# Reading a minibinder interface on a CBS domain protein

An arginine extends from a strand of our target, a CBS domain-containing protein from Micrococcales. Its side chain offers a partner both a charged tip and a long, greasy stem. Around it lie more strand residues, a helix, and loops carrying histidines and acids.

Target sequence: MAGRAAAVCPVGRATPTETARDPRAPRTEHSMHASDIAGPLVVVDRSTPALDAIRLIADQDLLGLVIAEHDGHPSAVVSSIDVTRYMLPGYLLDDLSLANTLGADGVEDLRLGMEGRTLGDLVDDDSVAVRRVLVVPADAGLVEVAARMVDAGTQVALVHDPSRDEPVFVTLPGLLDALVGRWDARS

Starting 92-residue minibinder: SLMKVLFKQLEEKVDILDDYADEMTIEELEELFEQIKDLYLQLEELFEEAYENGEYDEIEALGFTQGEVQNLYYFAAYFVKPSIKKKRRAQQ

Predicted starting complex, target first:
Amino acid sequence: MAGRAAAVCPVGRATPTETARDPRAPRTEHSMHASDIAGPLVVVDRSTPALDAIRLIADQDLLGLVIAEHDGHPSAVVSSIDVTRYMLPGYLLDDLSLANTLGADGVEDLRLGMEGRTLGDLVDDDSVAVRRVLVVPADAGLVEVAARMVDAGTQVALVHDPSRDEPVFVTLPGLLDALVGRWDARS
Amino acid sequence: SLMKVLFKQLEEKVDILDDYADEMTIEELEELFEQIKDLYLQLEELFEEAYENGEYDEIEALGFTQGEVQNLYYFAAYFVKPSIKKKRRAQQ
């Protein structure tokens, strides 16, 4: 399917974000939008200890981490798989049969190898895929958000709402929960 | 192609914003954002023309999508305004 042409806003107006879309183009006004399902998400920074980041993922069942690198402004995302890749020595990834031979001492060695490392070290590692955070407009419909997540290869989107001071996010599980809720309500 | 050149320029300027906003003046941030917006608008017009002309193979050969162009612009628009607001308050 050919890509949809995006609405182009007139030049020279107030906030560039609001003029990036044609606000007069019809959207389904009675549909849910990104702002309707967005909520707070834990944001970490480069100084966060890597072991704390791993525990955060485990404790909250996260699919990834949103990272703020400047002035507390979220800018980057790393997947929980990439955090896991960073924890594992390369020789285990080169030969998966070796992973089955780790005993309790080998598992403890994973923890010890992470001591003293930060998310900054992880983000700077060439083997870790770090993505710029996907930003969507507050009035983006849920299907649009889903399509943008698929296109960007990410499971989280920051919702830009110029009227808010704090960032809010849509996660893929939250988006799918909203879609299922709508489907169930119609049955 | 022109679209490839513009996309590379857009990426580079958004990278500068992302990496160096804290070290830039308000004037520098405003100028950078205007450059980003101009590149974005040119790319959006070129995508619109390409779709209108049925140039789907040419679009596919670009190595980037219109969504990626939009993501770069949406990020920049999200990121620049709080940076300017913070710097203006610091000038009081």
């Amino acid at each position: 399917m050919a890509g949809r042409a995006a609405a182009v806003c007139p030049v020279g107006r107030a906030t560039p974000t609001e003029t990036a879309r044609d606000p007069r183009a019809p959207r389904t006004e009675h549909s849910m939008h990104a702002s309707d399902i967005a909520g707070p998400l834990v944001v970490v920074d480069r100084s966060t200890p890597a072991l704390d980041a791993i525990r955060l993922i485990a404790d909250q069942d996260l699919l990834g981490l949103v990272i703020a690198e400047h002035d507390g402004h979220p800018s980057a995302v790393v997947s929980s798989i990439d955090v896991t890749r960073y924890m594992l020595p390369g020789y285990l990834l080169d030969d998966l049969s070796l992973a089955n031979t780790l005993g309790a001492d080998g598992v403890e060695d994973l923890r010890l190898g992470m001591e003293g490392r930060t998310l900054g070290d992880l983000v700077d590692d060439d083997s870790v895929a770090v993505r710029r955070v996907l930003v969507v407009p507050a009035d983006a419909g849920l299907v649009e958000v889903a399509a943008r997540m698929v296109d960007a290869g990410t499971q989280v989107a920051l919702v830009h709402d110029p009227s808010r001071d704090e960032p809010v996010f849509v996660t893929l599980p939250g988006l799918l929960d909203a879609l299922v809720g709508r489907w169930d309500a119609r049955s | 192609s022109l679209m490839k050149v513009l996309f590379k320029q857009l990426e580079e300027k958004v990278d500068i914003l992302d990496d160096y906003a804290d070290e830039m003046t308000i004037e520098e941030l405003e100028e950078l954002f205007e450059q980003i917006k101009d590149l974005y608008l040119q790319l959006e017009e070129l995508f619109e023309e390409a779709y209108e002309n049925g140039e789907y193979d040419e679009i596919e050969a670009l190595g980037f999508t219109q969504g990626e162009v939009q993501n770069l612009y949406y990020f920049a628009a999200y990121f620049v305004k709080p940076s300017i607001k913070k710097k203006r308050r610091a000038q009081q």

All structures and binding effects here come from prediction, and none has been measured.

The arginine is the target's R132. In the starting model, binder helix 1 forms salt bridges to it through D15 and D18. Binder helix 4 stretches across the site, with Q70 at the target's R148, aromatic side chains over the strands, and lysines beside the acidic loops. Each round compares a variant with the incumbent, the best design so far.

## The target's N-terminal region

Round 1: What does Q66F do at the start of binder helix 4?

Prediction: The effect is neutral, and the starting design stays. The glutamine only grazes the target's R4, while phenylalanine rests against its V11. The binder moves and its N71 gains a hydrogen bond to the target's R148, with no net advantage.

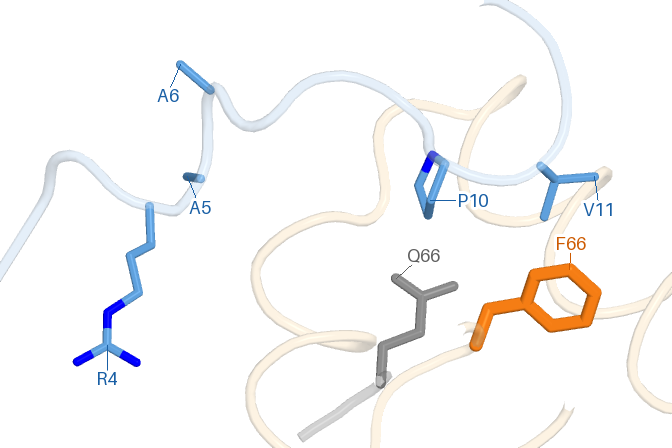
Q66F, with the old side chain in gray, the new one in orange, and target residues including R4 and V11 in blue. In every panel, a dashed line is a polar contact in that particular model; the text follows the consensus of the predictions, so the two can differ.

Round 2: How does E44Y fare in binder helix 2?

Prediction: It has a negative effect and is dropped. The glutamate makes only glancing contact with the target's V8. The tyrosine variant cannot be placed reliably on the target, so contacts offer no explanation.

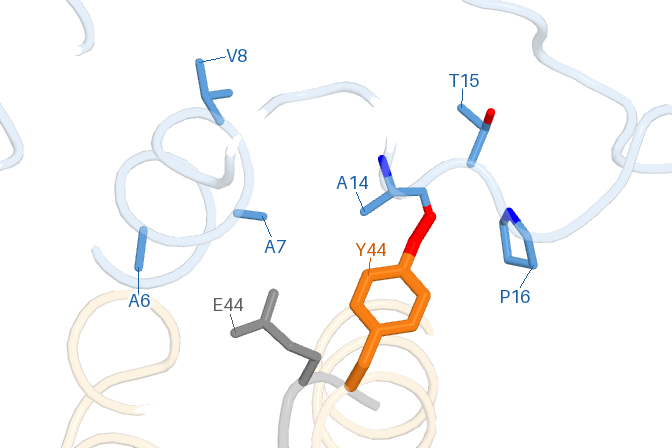
E44Y near target residues A7, V8 and A14.

## Helix 4 and the target's strands

Round 3: What follows from F75M, midway along binder helix 4?

Prediction: The effect is strongly negative, so F75 stays. Its ring nestles among the target's S75, R132, V133 and V135, whereas the methionine variant has no dependable binding position. This patch probably suits a broad, rigid ring better than a flexible chain.

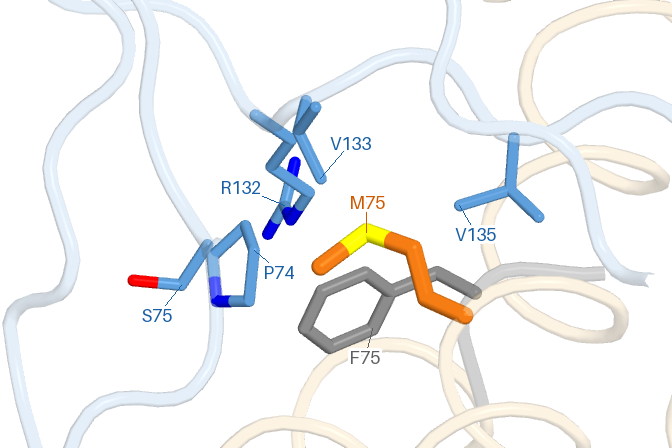
F75M among target residues S75, R132, V133 and V135.

Round 4: What about Y74N, one position earlier?

Prediction: The effect is positive, and this variant becomes the incumbent. Tyrosine lies against the target's V135 and P137. Asparagine still touches V135 and also hydrogen-bonds to its backbone. As the binder resettles, its N71 bonds to the backbone of the target's V133 and V135, while its Y78 lets go of the target's P74 and V135. A small amide plausibly lets the helix engage the strand's exposed backbone groups.

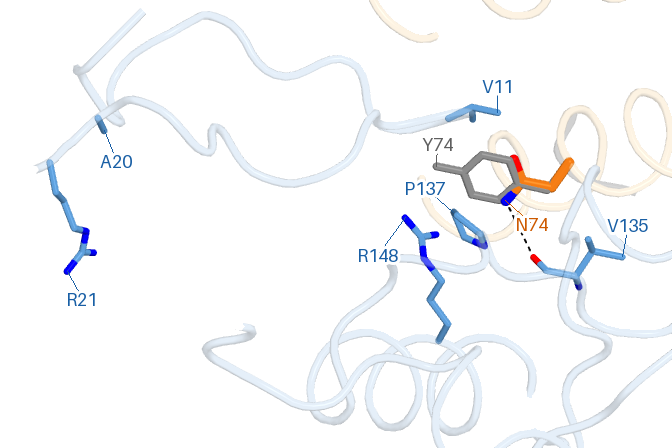
Y74N beside target residues V135, P137 and R148.

Round 5: How do Y73F and A77S work together on helix 4?

Prediction: The pair is neutral and is not kept. Neither ring at binder position 73 holds a consistent target contact, and both alanine and serine at 77 merely brush the target's H160.

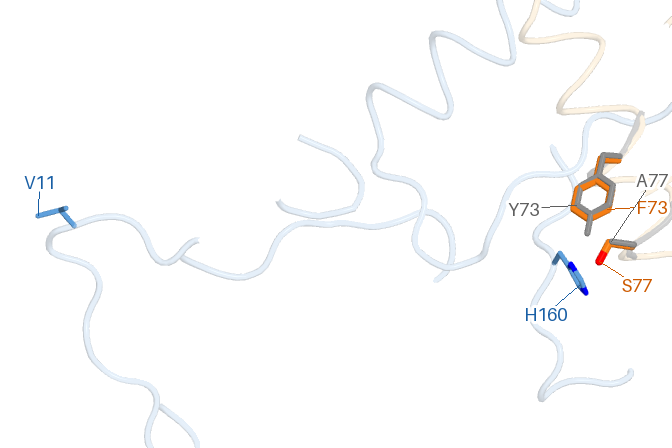
Y73F and A77S with target residues V11 and H160.

Round 6: What happens when helix 4 takes E68N and N74L?

Prediction: A large negative effect leaves the incumbent in place. Binder N68 retains a backbone hydrogen bond to the target's D151 and adds a side-chain bond. Binder L74 touches the target's V135 and P137, but the bonds from binder positions 71 and 74 to the strand backbone disappear. Leucine's lack of a polar group is a likely cause, though the mutations are not tested separately.

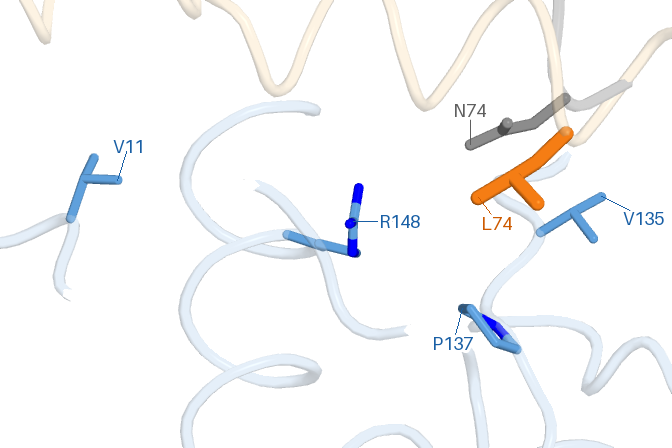
N74L beside target residues V135 and P137.

Round 7: And G67A with L72I, on the same helix?

Prediction: This pair is strongly negative and is discarded. Binder G67 lies at the fringe of the target's R148 and D151, and binder L72 leans on R132. The variant has no trustworthy placement. An added methyl or a branch nearer the backbone might crowd the interface, but neither can be singled out.

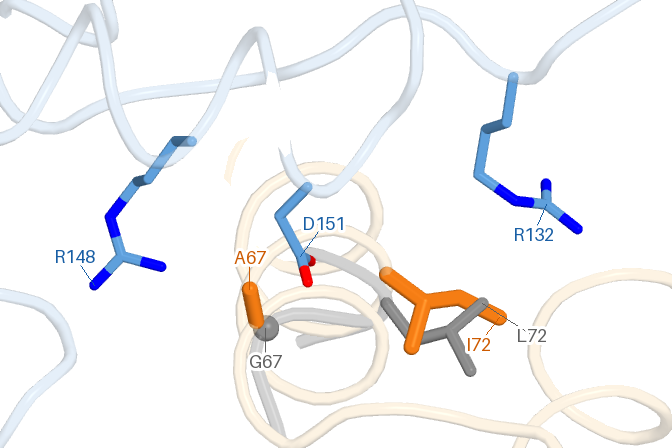
G67A and L72I laid onto the earlier design's pose, with target residues R132, R148 and D151.

## Around R132, the D71 loop and the periphery

Round 8: What does D15Q do in binder helix 1?

Prediction: Its effect is strongly negative, and D15 remains. The salt bridge to the target's R132 becomes a hydrogen bond, and binder N71 loses its bonds to the strand backbone. The charge at position 15 appears to help hold the whole binder in register.

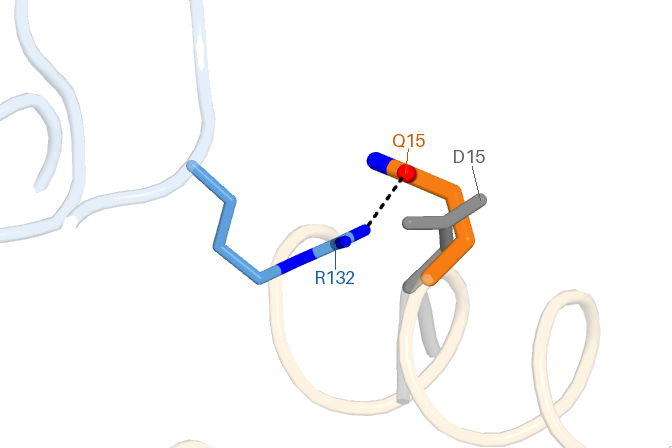
D15Q facing target residue R132.

Round 9: Back on helix 2, how does E44M compare?

Prediction: The mutation is rejected with a large negative effect. Neither side chain keeps in contact with the target, yet the binder moves, losing N71's bond to the target's V133 and L72's contact with R132. Direct contacts do not explain why.

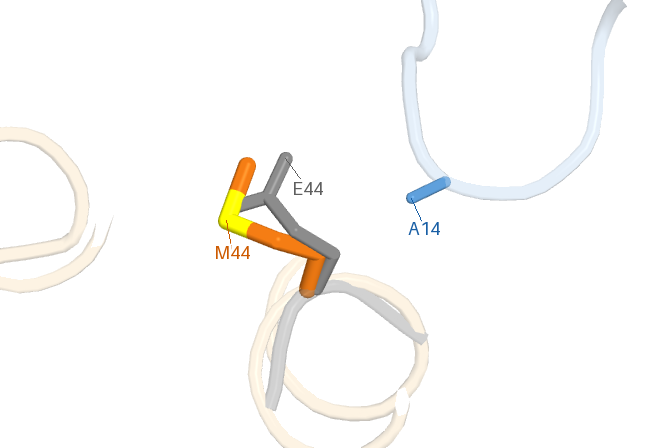
E44M near target residue A14, with the old binder laid onto the new pose.

Round 10: What comes of pairing D15W in helix 1 with K86Y in helix 4?

Prediction: The effect is strongly negative, and neither is kept. Binder D15 and K86 form salt bridges with the target's R132 and D71, respectively. Tryptophan hardly reaches R132, and tyrosine simply rests on D71. Lost charge pairing is a reasonable explanation, with each mutation's share unknown.

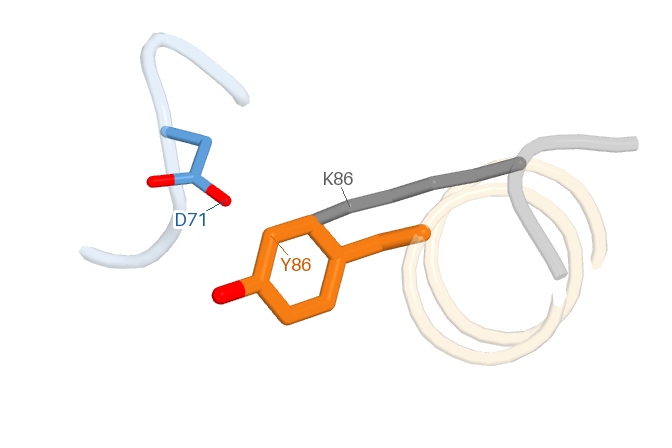
K86Y beside target residue D71.

Round 11: How about D18L in helix 1 with E68D in helix 4?

Prediction: Together they have a large negative effect, so the incumbent stands. Binder position 18 trades its salt bridge with the target's R132 for nonpolar contact with H70 and S75. Position 68 loses its backbone hydrogen bond to the target's D151 and puts a negative charge near that acid. Either change could be costly.

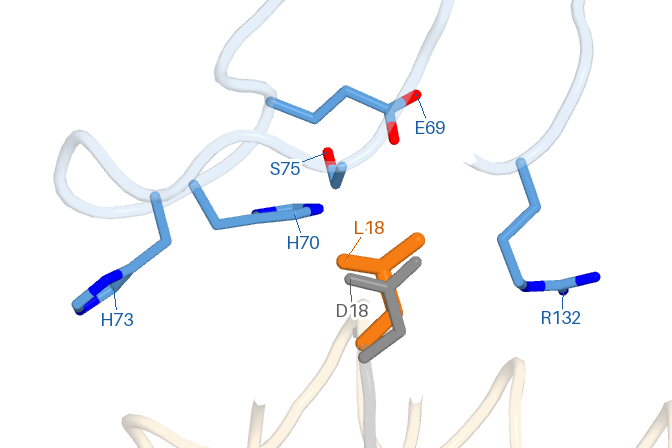
D18L among target residues H70, S75 and R132.

Round 12: What is the effect of D22E in helix 1?

Prediction: It comes out neutral, and D22 is retained. Both acids sit near the target's D71, so the longer side chain presumably leaves any repulsion unresolved.

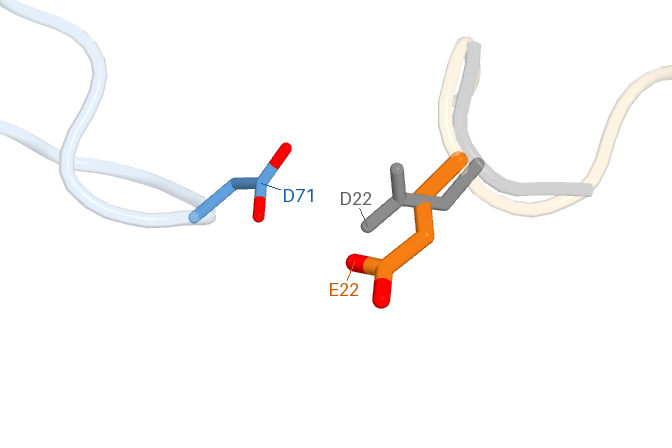
D22E beside target residue D71.

Round 13: How does L72F fare in helix 4?

Prediction: The effect is negative, and leucine stays. Both side chains lie against the target's R132, though the binder repositions with phenylalanine. The ring may fit less comfortably, but the contacts show no clear cause.

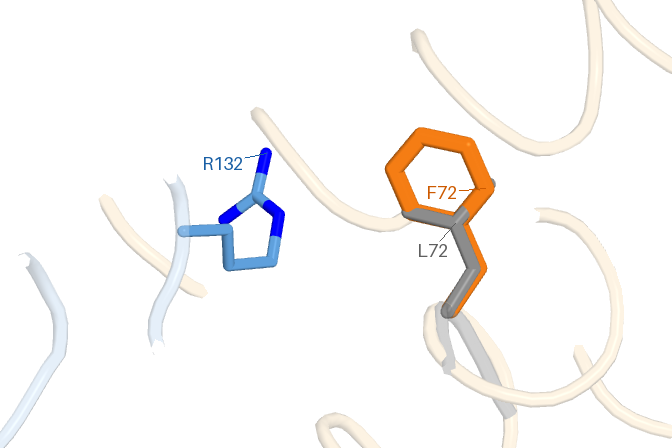
L72F against target residue R132.

## Along helix 4, from the target's R148 to H160 and H73

Round 14: What does A77S do by itself?

Prediction: Alone, it has a negative effect and is set aside. Binder position 77 still only skims the target's H160, but binder N71 loses its bond to the target's V133, and binder T65 no longer presses against D151. The same mutation is neutral alongside Y73F, a difference that local contacts leave unexplained.

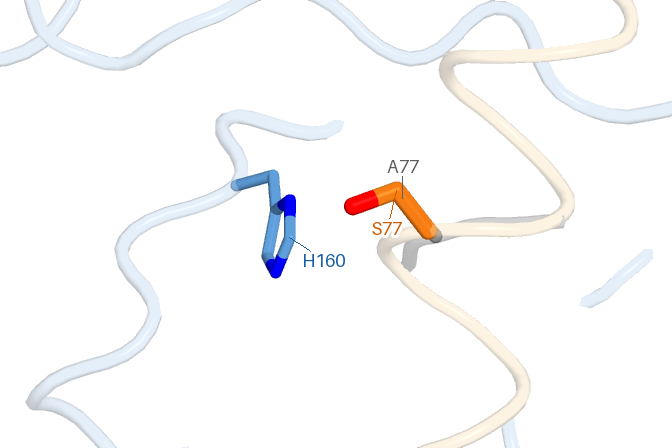
A77S near target residue H160, with the old binder laid onto the new pose.

Round 15: What if Q70V accompanies N74L?

Prediction: The result is strongly negative, and both are dropped. Valine cannot make binder Q70's hydrogen bond to the target's R148. Binder N71 now bonds to that arginine, and positions 71 and 74 again lose their bonds to the strand backbone. Both N74L variants share this loss, which suggests the bonds matter without isolating the leucine's role.

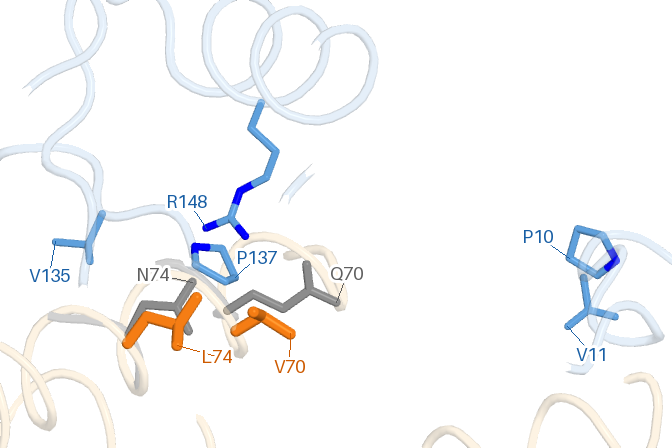
N74L and Q70V with target residues V135, P137 and R148.

Round 16: What does the charge reversal K81D do?

Prediction: A large positive effect makes this the new incumbent, carrying Y74N and K81D. Lysine scarcely meets the target's P162, whereas aspartate sits against its H160 and hydrogen-bonds to it. A short acid seems well matched to the histidine ring, which can donate a hydrogen bond. Farther along, binder K87, R88 and Q91 gain contacts with the target's loops, which may also help.

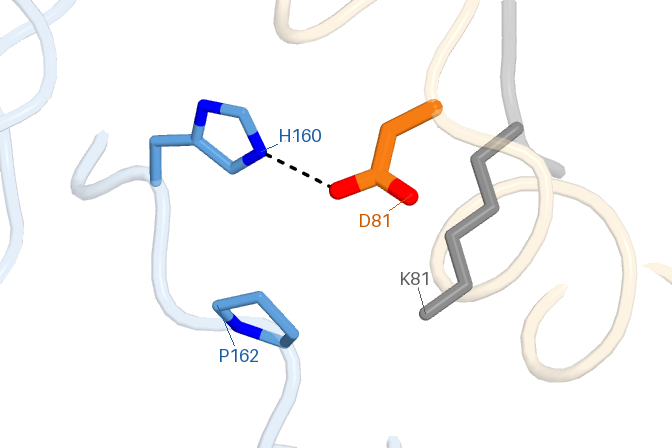
K81D with target residues H160 and P162.

Round 17: How do F79V and P82F fare together?

Prediction: Their effect is positive, and both join the incumbent. Valine preserves position 79's contact with the target's H73. Proline at 82 has no lasting target contact in the previous incumbent, while phenylalanine covers the target's G72 and H73. Binder D18 gains a hydrogen bond to H73, though it also nears the target's acidic E69. Binder K85 bonds to the target's P162 backbone as the recent K87, R88 and Q91 contacts vanish. Better loop coverage or removal of a helix-straining proline could explain the gain, but the credit belongs to the pair.

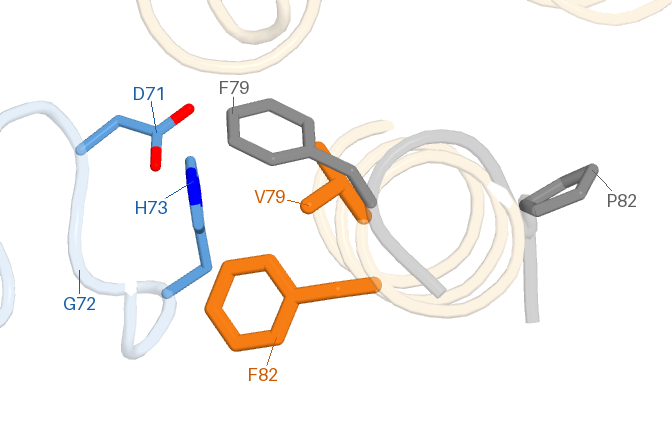
F79V and P82F beside target residues D71, G72 and H73.

## The whole interface

The best design of the series carries Y74N, F79V, K81D and P82F. It ranks far above the start, and its interface is predicted with confidence.

Final sequence: SLMKVLFKQLEEKVDILDDYADEMTIEELEELFEQIKDLYLQLEELFEEAYENGEYDEIEALGFTQGEVQNLYNFAAYVVDFSIKKKRRAQQ

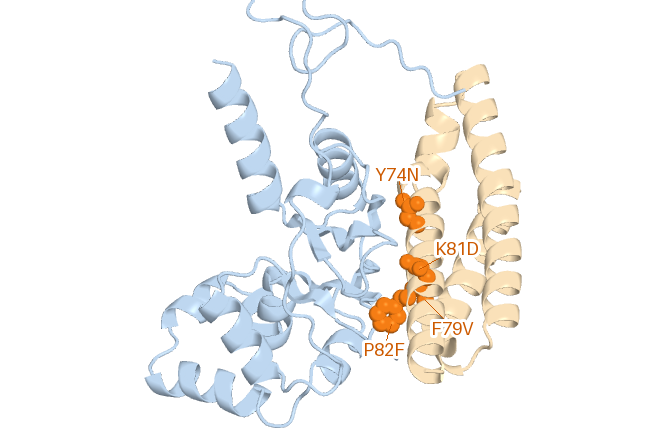
The final complex, with the target in pale blue, the binder in pale orange, and side chains that differ from the start as orange spheres.

Around the target's R132, the predictions favor aspartates at binder positions 15 and 18, leucine at 72 and phenylalanine at 75. Single mutations support the choices at 15, 72 and 75, while the case for 18 rests on its contacts and a paired change.

Along the target's V133 to V135, they favor small amides at binder positions 71 and 74 that can bond to backbone, with binder Q70 reaching the target's R148. Toward the far end of helix 4, they favor aspartate at 81 for the target's H160, and valine at 79 together with phenylalanine at 82 over the target's H73 loop.

The predictions argue against removing the charges that pair with R132, replacing the ring at binder position 75 with methionine, enlarging leucine 72 to phenylalanine, or trading backbone hydrogen bonds at 74 for hydrophobic bulk. They also favor keeping binder E44, since both replacements fare worse even though it hardly meets the target.